The target was a bacterial protein disulfide-isomerase, with this sequence: MRIEIWSDVICPWCGLGQHRLDAALAAFADRGEVEVVHRSFELDPSFPAGKVISAPELLRTKYRLDDAQIAAATGRIEALAASDGLTPYNVGNNVVGNTRLAHELLAMAADHGMEAEAWKRLYRAYFGEGRSIFDVDSLAALGQELGLGRDAVREALSTGRYTATVRADGAAAKALGCTGVPFVVIDGKFRIAGAQATGVFRSTIERAWASRAIT

The binder started from this sequence: MLDFLKGLSDEQIKQMVGNFPEDSKEYKIAYNFFKDFKSEEDFKKFRKKYKGLVAIIILILFFSFR

Every structure here was modeled, and every effect on binding is a computed estimate that no experiment has tested.

## Design 1: V54Y+F62K

In the binder's fourth helix, Val54 grazed target Leu65 and Gln69, while Phe62 rested against target Leu58 and Val96. The short version for V54Y+F62K: no real change in predicted binding. The variant could not be placed reliably on the target, so its contacts offered no explanation. The starting binder remained the running best.

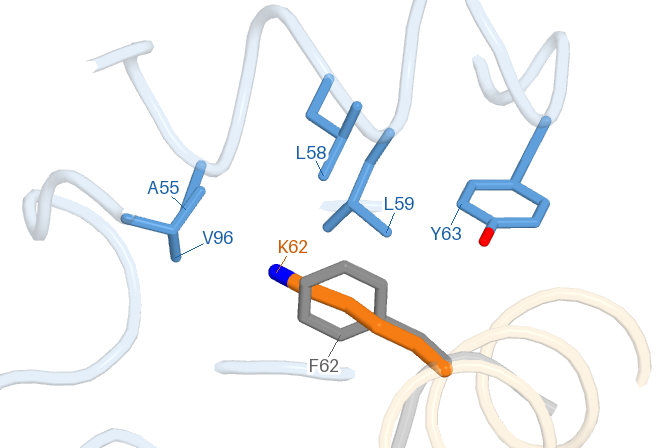
F62K, with the old side chain in gray, the new one in orange, and target residues including Leu58, Tyr63 and Val96 in blue. Throughout, dashed lines are the polar contacts of just the one model drawn; the text follows the consensus of the predictions, so the two can differ.

## Design 2: G52D

Binder Gly52, early in the same helix, had no lasting contact with the target. Against the running best, G52D was predicted to win on binding, and it was kept. Asp52 found no steady partner either, although binder Ile56 now leaned on target Arg76. The benefit may have been indirect, since replacing a flexible glycine can steady a helix.

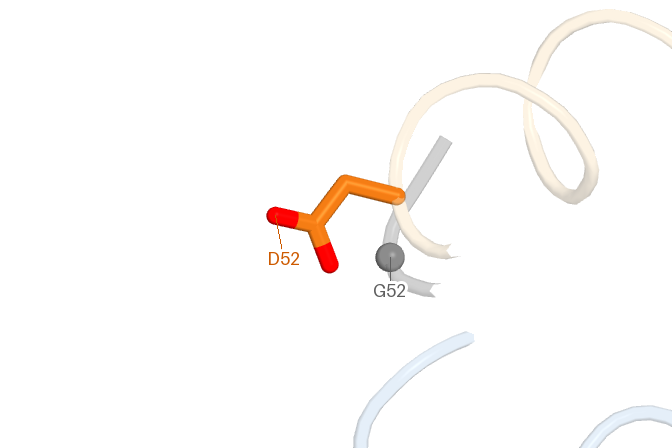
G52D, with no target residue near enough to draw.

## Design 3: V54Y+F62K

The earlier pair returned, now alongside Asp52. Binder Val54 had brushed target Gln69, and Phe62 had sat against target Leu58, Tyr63 and Val96. The modeled interaction between the target and this variant benefited greatly, and both changes were carried forward.

Tyr54 settled against target Leu65, and binder Lys51 gained a salt bridge to target Asp66. The new Lys62 lay along target Leu58 and Tyr63, despite the like charge of the target's own Lys62 nearby. The pair's value apparently depended on Asp52 being there.

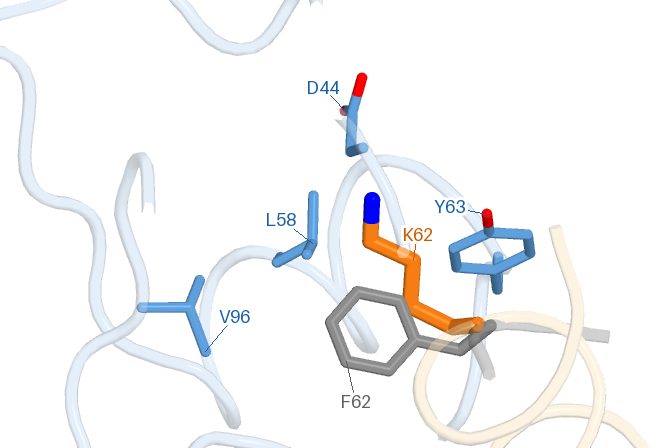
F62K among target Asp44, Leu58, Tyr63 and Val96.

## Design 4: K62F

Binder Lys62, lying against target Leu58 and Tyr63, went back to phenylalanine while Tyr54 stayed. In the prediction, K62F appeared highly detrimental to binding, so the lysine remained.

The ring touched target Leu58, Leu59 and Tyr63, but the binder's Leu59 lost target Trp13. This reversal isolated the lysine's importance. Perhaps it suited the site by offering both a hydrocarbon stem for packing and a positive tip near target Asp44.

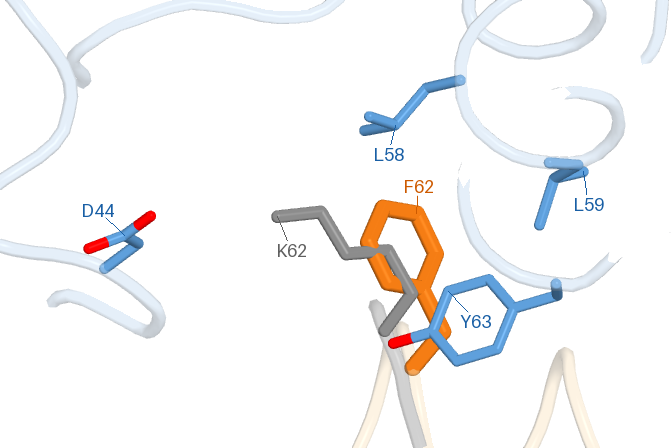
K62F beside target Asp44, Leu58, Leu59 and Tyr63.

## Design 5: L59T

Binder Leu59, midway along the fourth helix, nestled among target Trp13, Leu59, Ala73 and Thr74. Carrying L59T, the binder formed an interaction predicted to roughly match that of the running best, and the change was not kept. Of those partners, the smaller threonine held only Trp13, which suggests that filling this hollow completely was not essential.

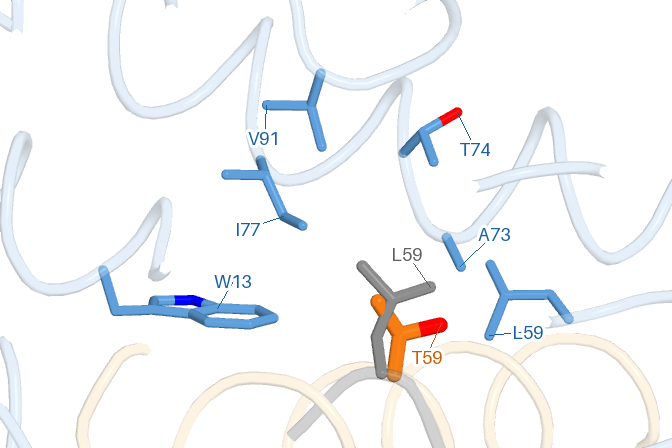
L59T, with target Trp13, Leu59, Ala73 and Thr74 around it.

## Design 6: L59K

The same binder leucine, in its largely nonpolar hollow, next became lysine. There was reason to expect that L59K made binding to the target much weaker, and leucine stayed. No reliable bound arrangement emerged. A plausible reading is that the site tolerated a small, neutral threonine but resisted burying a charge.

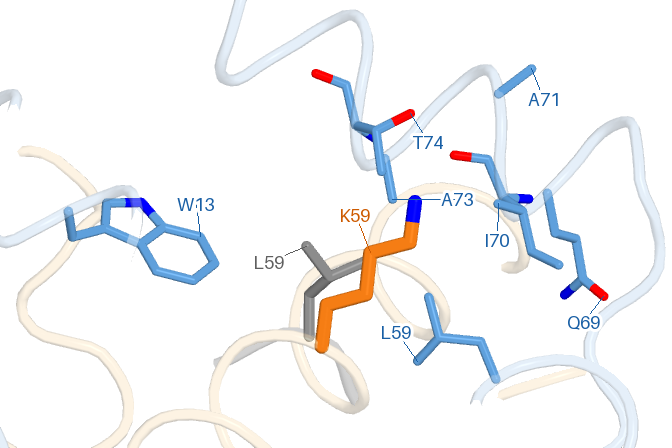
L59K laid onto the earlier design's pose, near target Trp13, Leu59, Ala73 and Thr74.

## Design 7: N19R+E26D

Binder Asn19, in the loop after the first helix, touched target Trp13 and hydrogen-bonded to the backbone of target Ala195. Glu26, in the binder's second helix, just reached target Arg76. The short version for N19R+E26D: much worse predicted binding, so neither change was kept.

Arg19 still met Trp13 but gave up the Ala195 bond, while Asp26 formed a salt bridge with Arg76. Binder Gln15 also lost bonds to the target backbone. The bulky arginine may have unsettled this region, though neither change was tested alone.

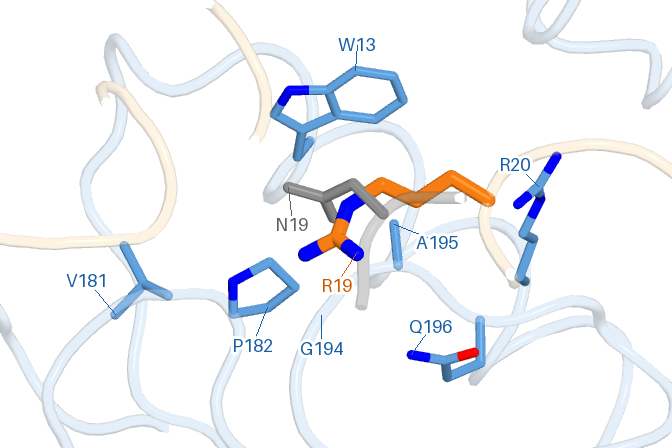
N19R near target Trp13, Arg20, Gly194 and Ala195.

## Design 8: E11D+M16I

In the binder's first helix, Glu11 formed a salt bridge with target Arg191, and Met16 had no regular target partner. Against the running best, E11D+M16I came out ahead on computed binding, and both changes were adopted. Neither new residue consistently touched the target and the salt bridge was gone, so the contacts did not explain the gain.

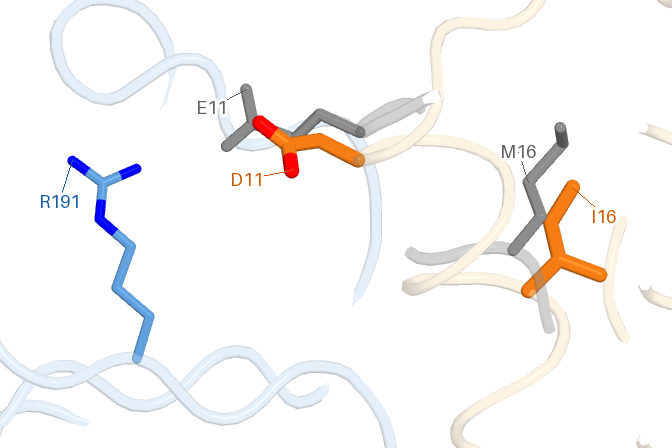
E11D+M16I, shown with target Arg191.

## Design 9: I56G+L59F

Back in the fourth helix, binder Ile56 lay against target Ala73 and Arg76, and binder Leu59 occupied its hollow beside target Trp13. The predicted interaction between the target and the I56G+L59F variant suffered, and the pair was dropped.

Phe59 reached further, adding target Pro12 and Val91, while Gly56 only skimmed Ala73. Glycine may have loosened the helix, or the ring may have crowded the site.

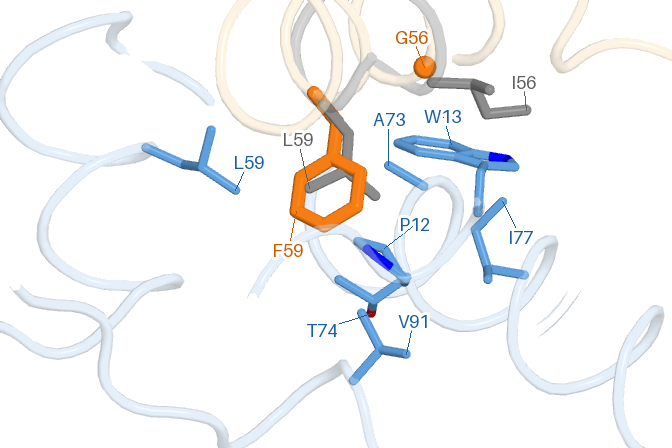
I56G+L59F with target Pro12, Trp13, Ala73 and Val91.

## Design 10: F63I

Binder Phe63, near the end of that helix, rested on target Val96. F63I appeared strongly detrimental to modeled binding and was set aside. Ile63 touched target Pro12 instead, while binder Leu59 lost target Trp13 and binder Lys62 lost target Leu58. The broad ring probably seated this stretch in a way the shorter, branched isoleucine could not.

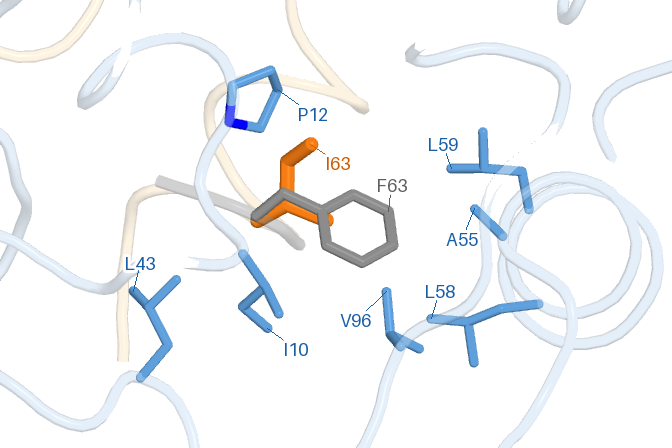
F63I among target Pro12, Leu43, Leu58 and Val96.

## Design 11: Q15S

Gln15, in the binder's first helix, hydrogen-bonded to the backbone of target Gly180 and Pro182 and touched target Ala193. Carrying Q15S, the binder formed an interaction computed to be weaker than that of the running best, so glutamine stayed. Serine retained only the Ala193 contact, presumably being too short to reach those backbone groups.

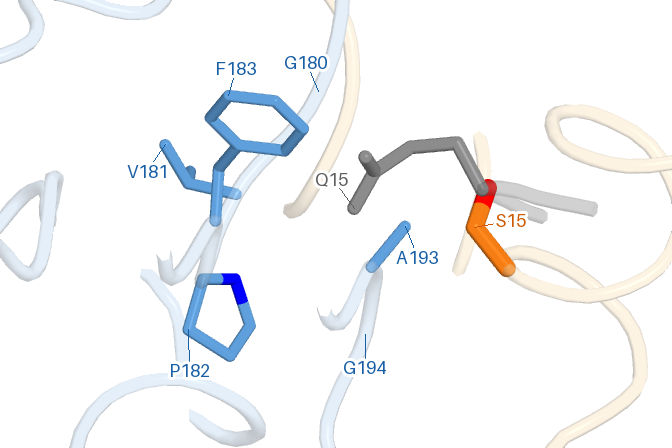
Q15S beside target Gly180, Pro182 and Ala193.

## Design 12: K25E+I56D

Binder Lys25, in the second helix, made no sustained target contact, while Ile56 lay against target Ala73 and Arg76. There was reason to expect that K25E+I56D made binding stronger, and this became the running best.

Asp56 formed a salt bridge with Arg76, replacing the one from binder Glu26, and Glu25 stayed unengaged. Giving that arginine a partner on the fourth helix may have helped, although the two changes were never separated.

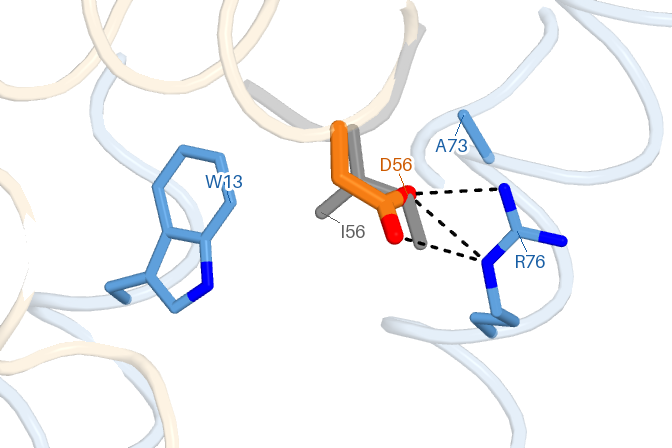
I56D with target Trp13, Ala73 and Arg76.

## Design 13: S64Y

Binder Ser64, closing the fourth helix, touched target Trp13 and bonded to the backbone of target Val181 through both its side chain and its own backbone. The short version for S64Y: far worse binding was predicted, and serine stayed. Tyr64 engaged target Thr179 instead, and both Val181 bonds vanished. The ring was probably too large for serine's niche.

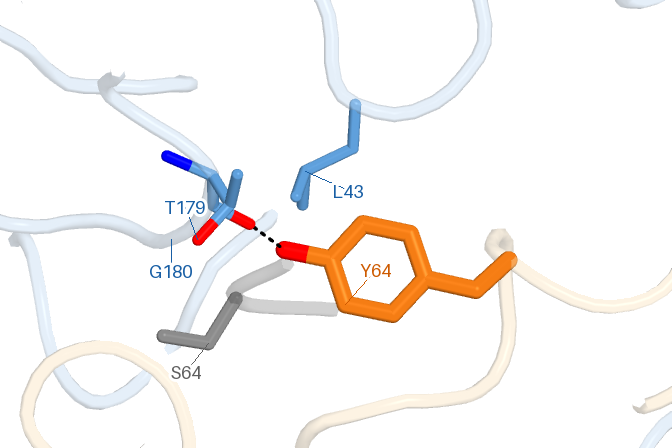
S64Y, with the old binder laid onto the new pose, near target Leu43, Thr179 and Gly180.

## Design 14: L61F+F65L

Binder Leu61, in the fourth helix, had no steady target partner, while Phe65 in the binder's tail rested on target Thr179. Against the running best, L61F+F65L was expected to lose heavily on binding, and it was discarded.

Phe61 found no partner either, Leu65 merely grazed target Leu43, Thr179 and Gly180, and binder Arg66 lost Leu43. A looser tail was one possible cause, but the added bulk at position 61 could also have mattered.

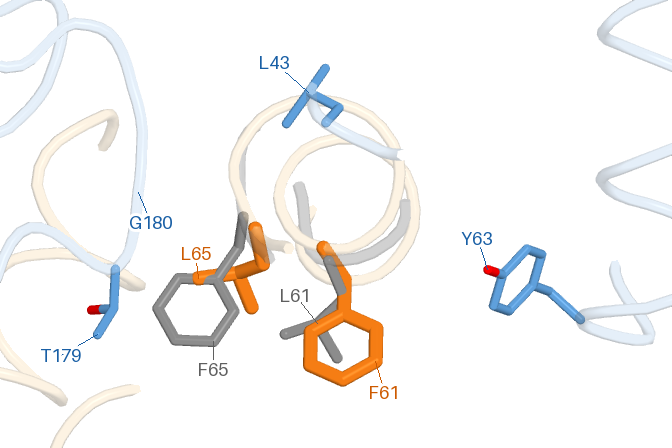
L61F+F65L with target Leu43, Tyr63, Thr179 and Gly180.

## Design 15: D42P+L61F

Neither Asp42, in the binder's third helix, nor its Leu61 regularly touched the target. The computed interaction between the target and the D42P+L61F variant suffered badly, and the running best stood.

The new residues also lacked steady contacts, leaving no direct explanation. Proline can disrupt a helix, and L61F had now appeared in two large losses, so either might have disturbed the binder's own fold.

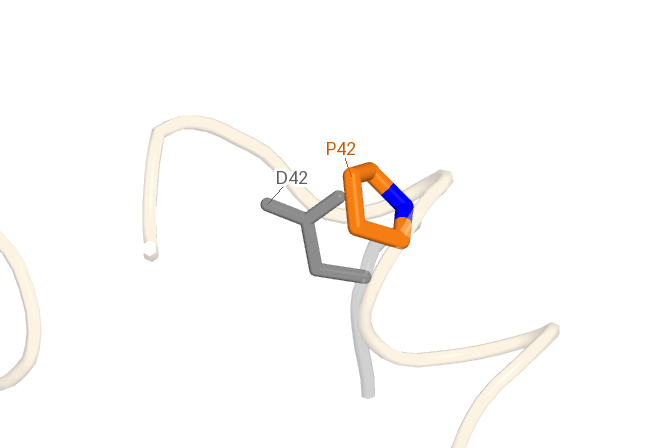
D42P, with no target residue within drawing range.

## What the predictions favored

The best binder overall came from design 12 and carried E11D+M16I+K25E+G52D+V54Y+I56D+F62K. It was predicted to bind far better than the start, with a confidently modeled interface.

Its sequence was: MLDFLKGLSDDQIKQIVGNFPEDSEEYKIAYNFFKDFKSEEDFKKFRKKYKDLYADIILILKFSFR

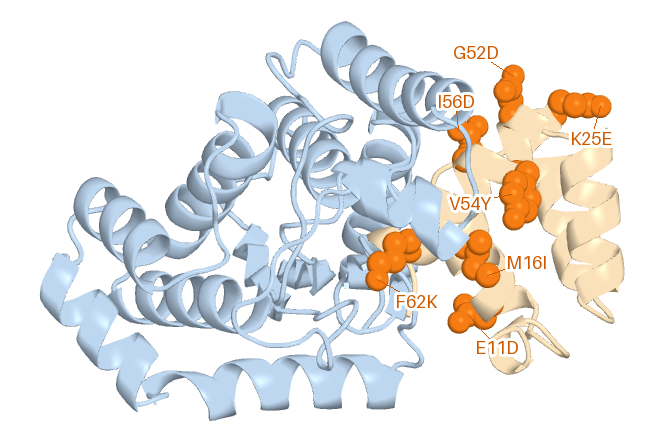
The whole final complex, with the target in pale blue, the binder in pale orange, and side chains that differ from the start as orange spheres.

The predictions favored a fourth helix that combined nonpolar packing with matched charges. Binder Tyr54 and Ile58 covered target Leu65, a neutral side chain at position 59 faced target Ala73, and aromatic Phe63 met target Val96. Around them, binder Lys51, Asp56 and Lys62 paired with target Asp66, Arg76 and Asp44, respectively, and aspartate was preferred to glycine at binder position 52.

They also favored polar side chains sized to reach the target's backbone: a long glutamine at binder position 15, a small serine at 64, and probably asparagine at 19. They argued against lysine at 59, phenylalanine at 62, losing the ring at 63 and adding bulk at 64. Less certainly, because these came in pairs, they discouraged glycine at 56, proline at 42, phenylalanine at 59 or 61, and giving up Phe65.